Mutating a minibinder against a Vibrio peptidase domain

The target is a Vibrio protein containing a cysteine peptidase domain of family C39. Its binding site consists mostly of loops, with a cluster of aromatic side chains flanked by acidic and basic patches.

Target sequence: IYNKRFKRDFQRAAFLLCVDFGGFSVMRKLGSSVVSPLSGRYVLGGKMRRVVQQDRTGCGLACIAILAGTEYSNVKDRALDLFNLESSDEFYTNASELQKLGQEFNLNVGAKRRVFKGFNALPDLAILAINYRENEDTWHWVVYCRDEGNEFVIDPKKAVKAERRTDFERLAKSTRWFIAVKRT

Starting sequence of the 69-residue minibinder: DDDDYDDDDDGGWSHQSRAARLRRLLRRALRDGGSVADAVREFLESDDEEPPISEELMLRTIREVLASA

Here is the predicted structure of the unmutated complex.
């Protein structure tokens, strides 16, 4: 059974990606040659793609989708089940909930947010709490990645136009916490 | 300074709030026949990070959920 759990999780993620890539053509792919990409960890280590949140409060869900290399709807479906939510509910996630949701997608998300002390002190992969507003107690989740000299943030907010953010001076001023993410 | 990231028409999208998290816990407790006090305790025990949630925001959130229940 040395690969069965990992292979099953990878197959589920790859299947969902195939559904999203082709939309209704997933059924047609049953009769075509499809080269599956490597495991979801290659998505985390290589070519992260931005996923735009589809709900007002869905930035945490989108961060998991970005890290897992899957579609927003896949993460939302698991969140509805895991947290006993309805589709119309608000989707708020603290670090513990992001950890639990991330486990469904084979991600090692830290259970606690930690004080942000600059980008040079961050691990190579993290979820950042930016735009903290003390009087409202509100913030926004984004993904930070550092990979072989490439350093960027992926922001799932709909109004953000950039695939990757590198405005680190502005980001540093507004970032209060981070959650470490480890590759498994 | 180019502010591509502060679009006025985002409509409040893209933020987390401890008020909304508390609201979720309260609604779950009400659906499951649980206690509001237990939901508040769970929230407070799991939300020990700084700064603490303001009492005013917490009480307002509780009142709003109970009024809509």
């Amino acid at each position: 059974i040395y690969n069965k759990r990992f292979k099953r999780d990878f197959q589920r993620a790859a299947f969902l990606l195939c559904v999203d890539f082709g939309g209704f053509s997933v059924m047609r792919k049953l009769g075509s040659s499809v080269v599956s990409p490597l495991s979801g960890r290659y998505v985390l280590g290589g070519k992260m793609r931005r996923v735009v949140q589809q709900d007002r409060t869905g930035c945490g869900l989108a961060c998991i989708a970005i890290l897992a290399g899957t579609e927003y709807s896949n993460v939302k479906d698991r969140a509805l089940d895991l947290f006993n939510l309805e589709s119309s509910d608000e989707f708020y996630t603290n670090a513990s909930e992001l950890q639990k949701l991330g486990q469904e997608f084979n991600l090692n998300v830290g259970a606690k947010r930690r004080v942000f002390k600059g980008f040079n002190a961050l691990p190579d992969l993290a979820i950042l709490a930016i735009n903290y507003r003390e009087n409202e107690d509100t913030w926004h989740w984004v993904v930070y990645c550092r990979d072989e000299g490439n350093e960027f943030v992926i922001d799932p907010k709909k109004a953000v136009k950039a695939e990757r953010r590198t405005d680190f001076e502005r980001l540093a001023k507004s970032t209060r916490w981070f959650i470490a993410v480890k590759r498994t | 300074d180019d502010d591509d990231y502060d679009d006025d028409d985002d409509g409040g999208w893209s933020h987390q709030s401890r008020a909304a998290r508390l609201r979720r816990l309260l609604r779950r407790a009400l659906r499951d026949g649980g206690s509001v006090a237990d939901a508040v305790r769970e929230f407070l025990e799991s939300d020990d990070e700084e700064p603490p949630i303001s009492e005013e925001l917490m009480l307002r959130t509780i009142r709003e959920v109970l009024a809509s229940a």

The binder meets this site mainly through its acidic N-terminal tail, the loop that follows, and an arginine-rich first helix. Each round mutates the template, meaning the best design so far, and is judged against it. All structures and changes in binding are computational predictions, not measurements.

1. Q16N is predicted to strengthen binding and becomes the template. The binder's loop glutamine lies among target Y92, W139 and W141, hydrogen bonding to the backbones of T57, T93 and W139. Asparagine, one methylene shorter, gives up contact with T57 and C59 but keeps the rest, suggesting that the smaller amide fits this aromatic pocket more comfortably.

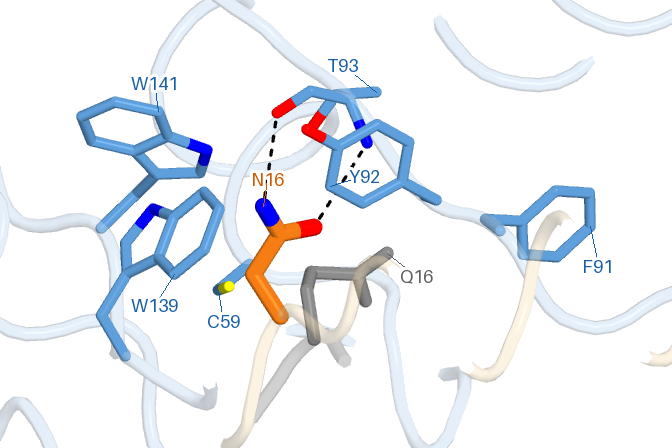
Q16N beside target Y92, T93, W139 and W141, with the old side chain gray, the new one orange and target residues blue. The close-ups each come from a single predicted structure, whose polar contacts are dashed; a bond that most other predictions lack is treated as absent in the text.

2. D7Y+N16M brings a predicted loss. Binder D7, in the tail, only grazes target N131 and K157, whereas N16 bonds to the target's T93 backbone. Methionine has no amide for such a bond, a plausible cause, but the variant has no reliable pose and either mutation could be responsible.

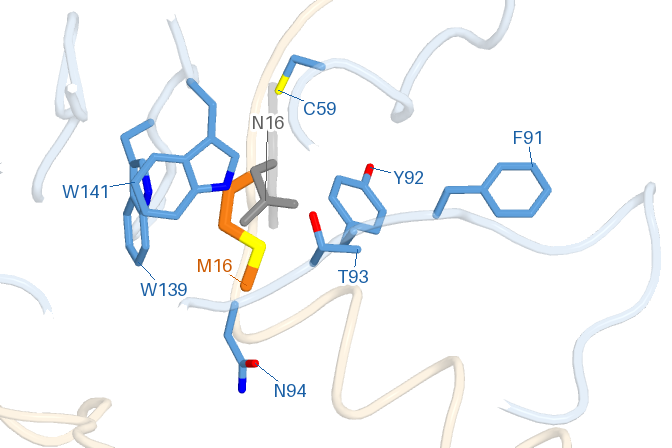
N16M among target Y92, T93, W139 and W141.

3. S14Y+N16H is predicted to bind far worse. Binder S14 rests against target H140 and K157, while N16 occupies the aromatic pocket. Rings at these positions may crowd the loop, although the complex is too uncertain to show this.

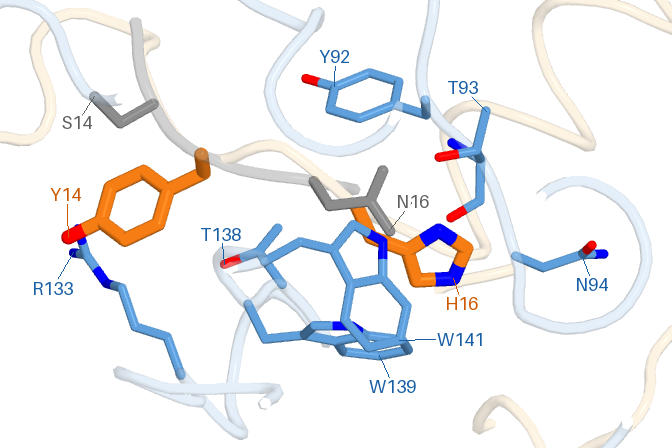
S14Y+N16H with target Y92, T138, W139 and W141.

4. R23A ranks far lower than the template. In the binder's first helix, R23 forms a salt bridge with target E90, which alanine cannot make. No dependable pose emerges, but this lone mutation suggests that the charge pair helps position the helix in this template.

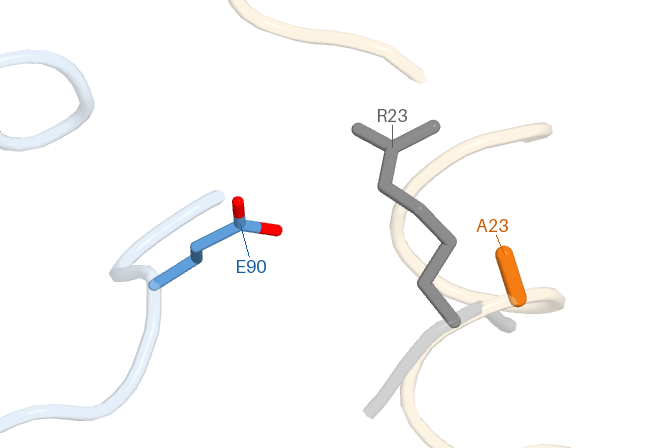
R23A near target E90.

5. With S14D, predicted affinity is far lower. The binder's serine contacts target K157 and bonds through its backbone to H140. Aspartate might seem a natural partner for the lysine, yet the variant cannot be placed with confidence, and the contacts leave the loss unexplained.

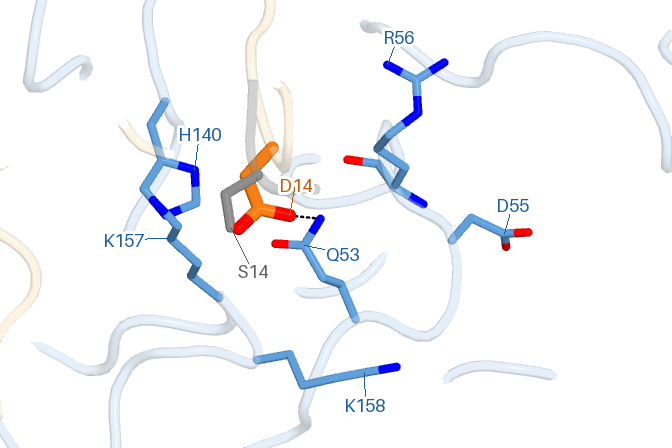
S14D beside target Q53, D55, H140 and K157.

6. R24E+R31T is predicted to weaken binding greatly. On the first helix, binder R24 lies against target L85 and D89, and binder R31 pairs with target E86. The new geometry is uncertain, but removing both positive charges and adding a negative one probably suits this acidic patch poorly.

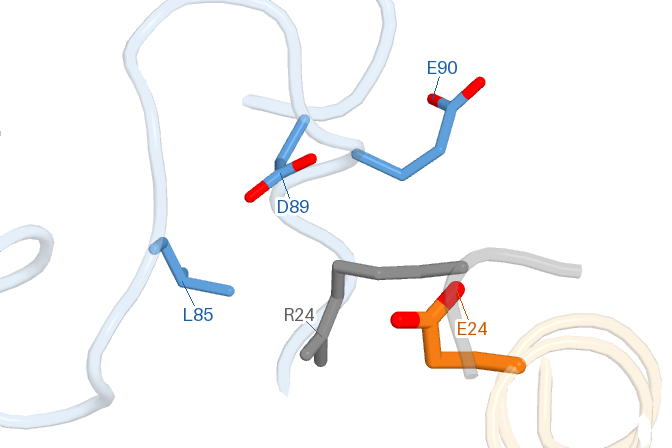
R24E near target L85, D89 and E90.

7. G34E ranks lower, so the template still carries only Q16N. Neither residue at this binder loop position touches the target consistently. Elsewhere, binder S14 gains a hydrogen bond to target Q53, while binder R28 loses its links to target N84 and D89, so the effect appears indirect.

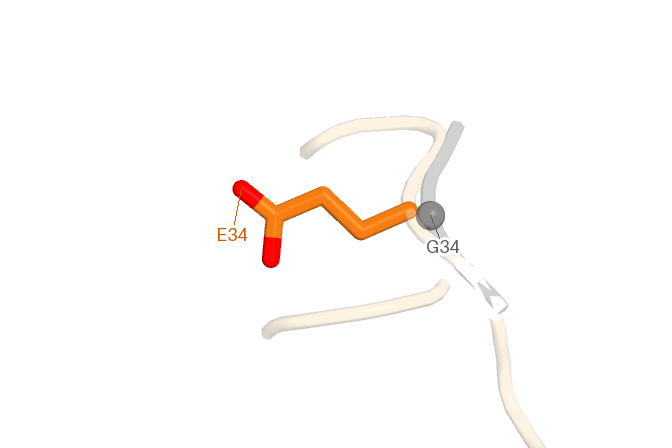
G34E, with no target residue close enough to draw.

8. S14D+H15R gives a predicted gain, and both mutations are kept. Binder H15 merely leans on target T138, whereas arginine extends along N131, R133, T138 and W139 and hydrogen bonds to N131 and T138, despite the like charge of R133. Binder D14 adds a backbone bond to target Q53. Since S14D alone ranks far lower on the same template, H15R accounts for the reversal, probably by anchoring the loop. Whether arginine needs the aspartate is untested.

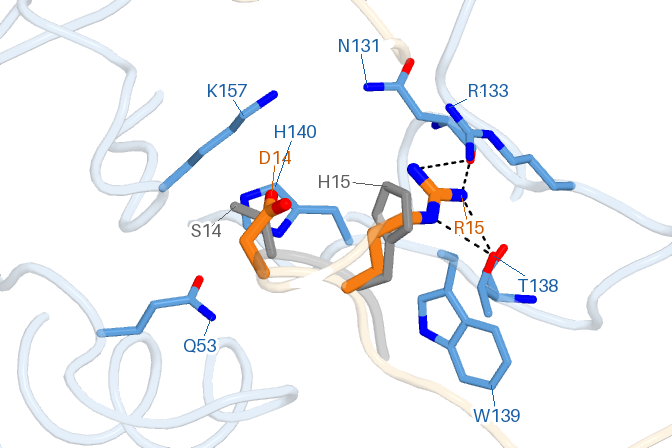
S14D+H15R with target Q53, N131, R133, T138 and K157.

9. R15K+E49K produces a large predicted loss and no trustworthy pose. Lysine keeps the charge of binder R15 but lacks its branched hydrogen-bonding group. In a later binder loop, E49K turns the salt-bridge partner of target R113 into a like charge. Either change could be costly.

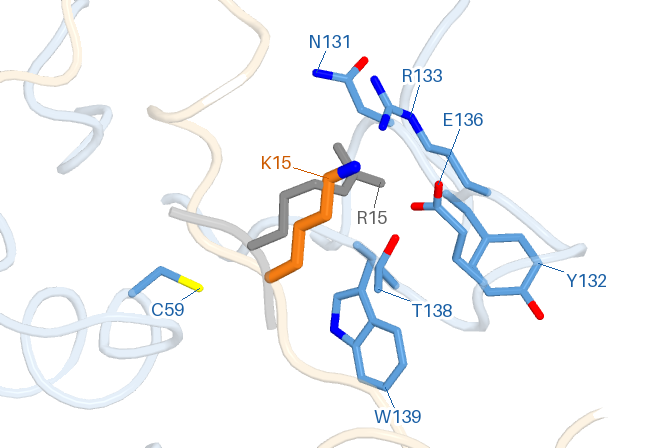
R15K beside target N131, R133, T138 and W139.

10. N16S+P51D ranks far lower. Serine may be too short to reproduce the packing and hydrogen bonding of binder N16 in the aromatic pocket. Binder P51 only brushes target R113, but replacing proline could loosen its loop. Without a reliable structure, both explanations remain tentative.

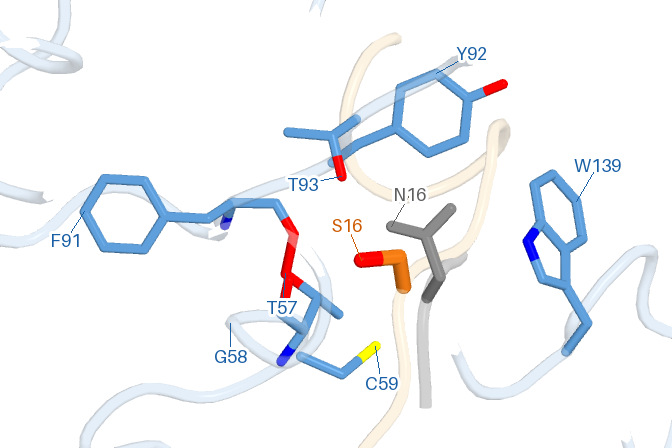
N16S among target C59, Y92, T93 and W139.

11. S17D+G34E is predicted to bind better and becomes the template. Binder S17, just before the first helix, makes only glancing contacts. Aspartate forms a salt bridge with target R56 and rests on T138, although acidic E90 is nearby. Binder E34 has no lasting contact, and G34E alone ranks lower on an earlier template, so S17D is the likelier contributor.

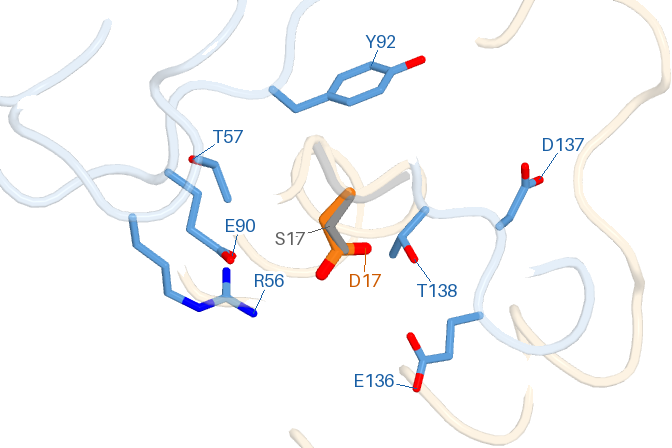
S17D near target R56, E90 and T138.

12. For D17N+R27Q, predicted affinity is lower. Binder N17 still touches target T138 but loses the salt bridge to R56, and binder Q27, in the first helix, loses the one to target E90. Neutral amides seem poor substitutes for these charges, though their separate costs are unknown.

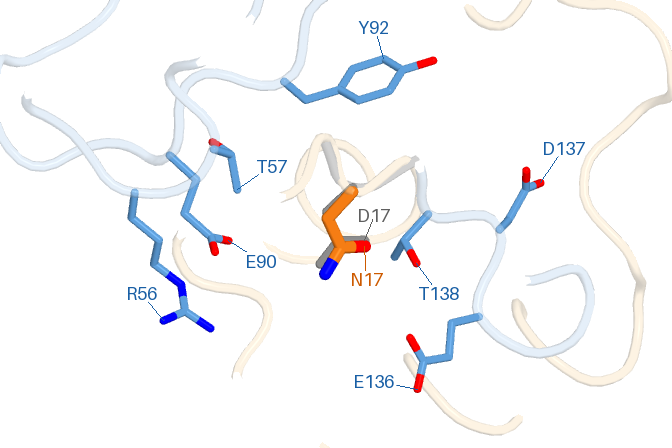
D17N near target R56, E90 and T138.

13. R28D+R60E is predicted to bind much worse. Binder R28 bonds to the target's N84 backbone and pairs with D89, while binder R60, in the third helix, bonds to the target's N135 backbone. Carboxylates cannot donate hydrogen bonds as arginine does, and target D89 may repel the new aspartate, but the resulting pose is unresolved.

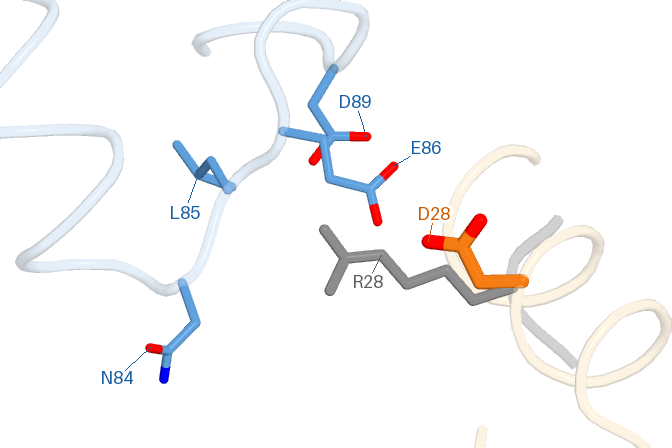
R28D beside target N84, E86 and D89.

14. N16D+E49V leads to a large predicted loss. Binder D16 retains most pocket contacts and hydrogen bonds to target W141. Binder V49 touches target R113 and W177 but forfeits the salt bridge to R113. Burying a charge among aromatic rings, losing that bridge, or both may outweigh the new contacts.

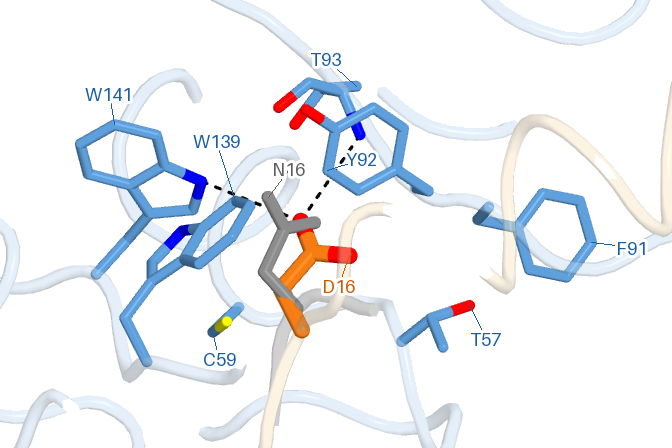
N16D among target Y92, T93, W139 and W141.

15. D17P+E49R is predicted to weaken binding sharply, leaving the pose uncertain. The mutations remove the binder's acidic partners for target R56 and R113. Proline may also distort the loop, and the new arginine may be repelled by target R113.

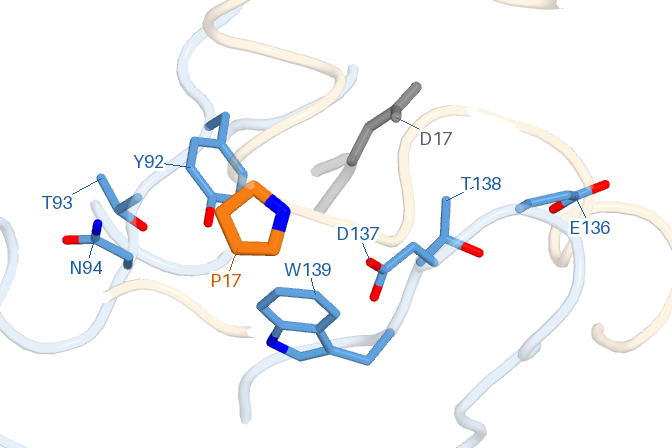
D17P near target Y92, D137 and T138.

16. D8T+R24Y ranks higher and is carried forward. Binder Y24 keeps arginine's contact with target L85 and trades contact with D89 for a hydrogen bond to the E86 backbone. A hydroxyl-bearing ring plausibly suits a leucine beside accessible backbone. Binder T8 only skims target K157, but binder D4, also in the tail, gains backbone bonds to target K161 and A162. Either region could supply the gain.

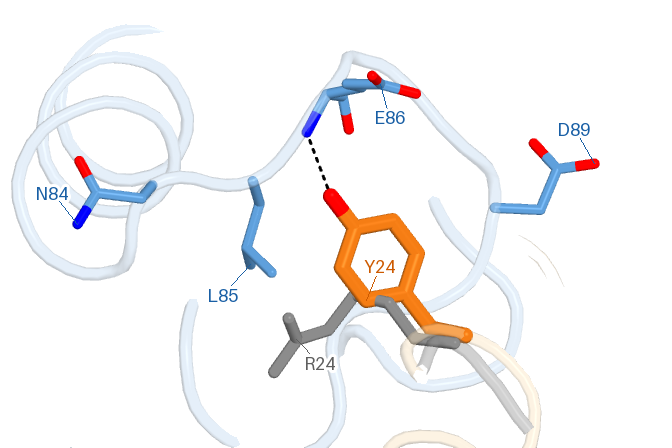
R24Y beside target L85, E86 and D89.

17. D6A+P51F is predicted to bind worse, and the template stays. Binder F51 reaches target R113, V115 and W177, while binder position 6 remains peripheral. However, the pose shifts, and the tail loses backbone bonds to target A162 and R165. Added packing in one place may come at the expense of fit elsewhere.

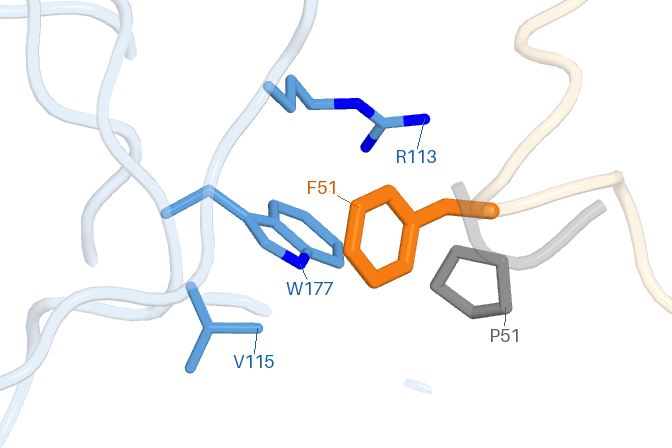
P51F with target R113, V115 and W177.

The best design is the template from round 16, which carries D8T+S14D+H15R+Q16N+S17D+R24Y+G34E. It is predicted to bind far better than the starting design, with a confidently modelled interface.

Final sequence: DDDDYDDTDDGGWDRNDRAARLRYLLRRALRDGESVADAVREFLESDDEEPPISEELMLRTIREVLASA

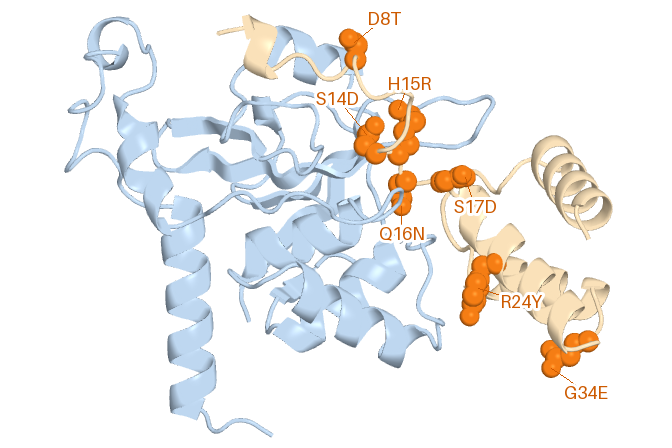
The final complex, with the target pale blue, the binder pale orange and side chains that differ from the start as orange spheres.

Against this target, the predictions favor a closely fitted polar loop at binder positions 14 to 17. Its center is a small neutral amide at 16, in the pocket of target Y92, W139 and W141, and an arginine at 15 that hydrogen bonds to target N131 and T138. Aspartate at 14 is favored only alongside that arginine. Aspartate also appears to suit 17, although its salt bridge to target R56 is absent from the final model.

Around this loop, the predictions favor keeping binder arginines at 23, 27, 28 and 31, on the helix facing the target's acidic patch, with tyrosine accommodated at 24. They also favor glutamate at binder position 49 opposite target R113, and a tail whose backbone pairs with target K161 and A162. Most of these preferences are inferred from paired mutations. The changes to avoid are making the first helix acidic where it faces the target, removing the negative charge at 49, putting bulky, very small or charged side chains at 16, and adding hydrophobic contacts that shift the rest of the interface.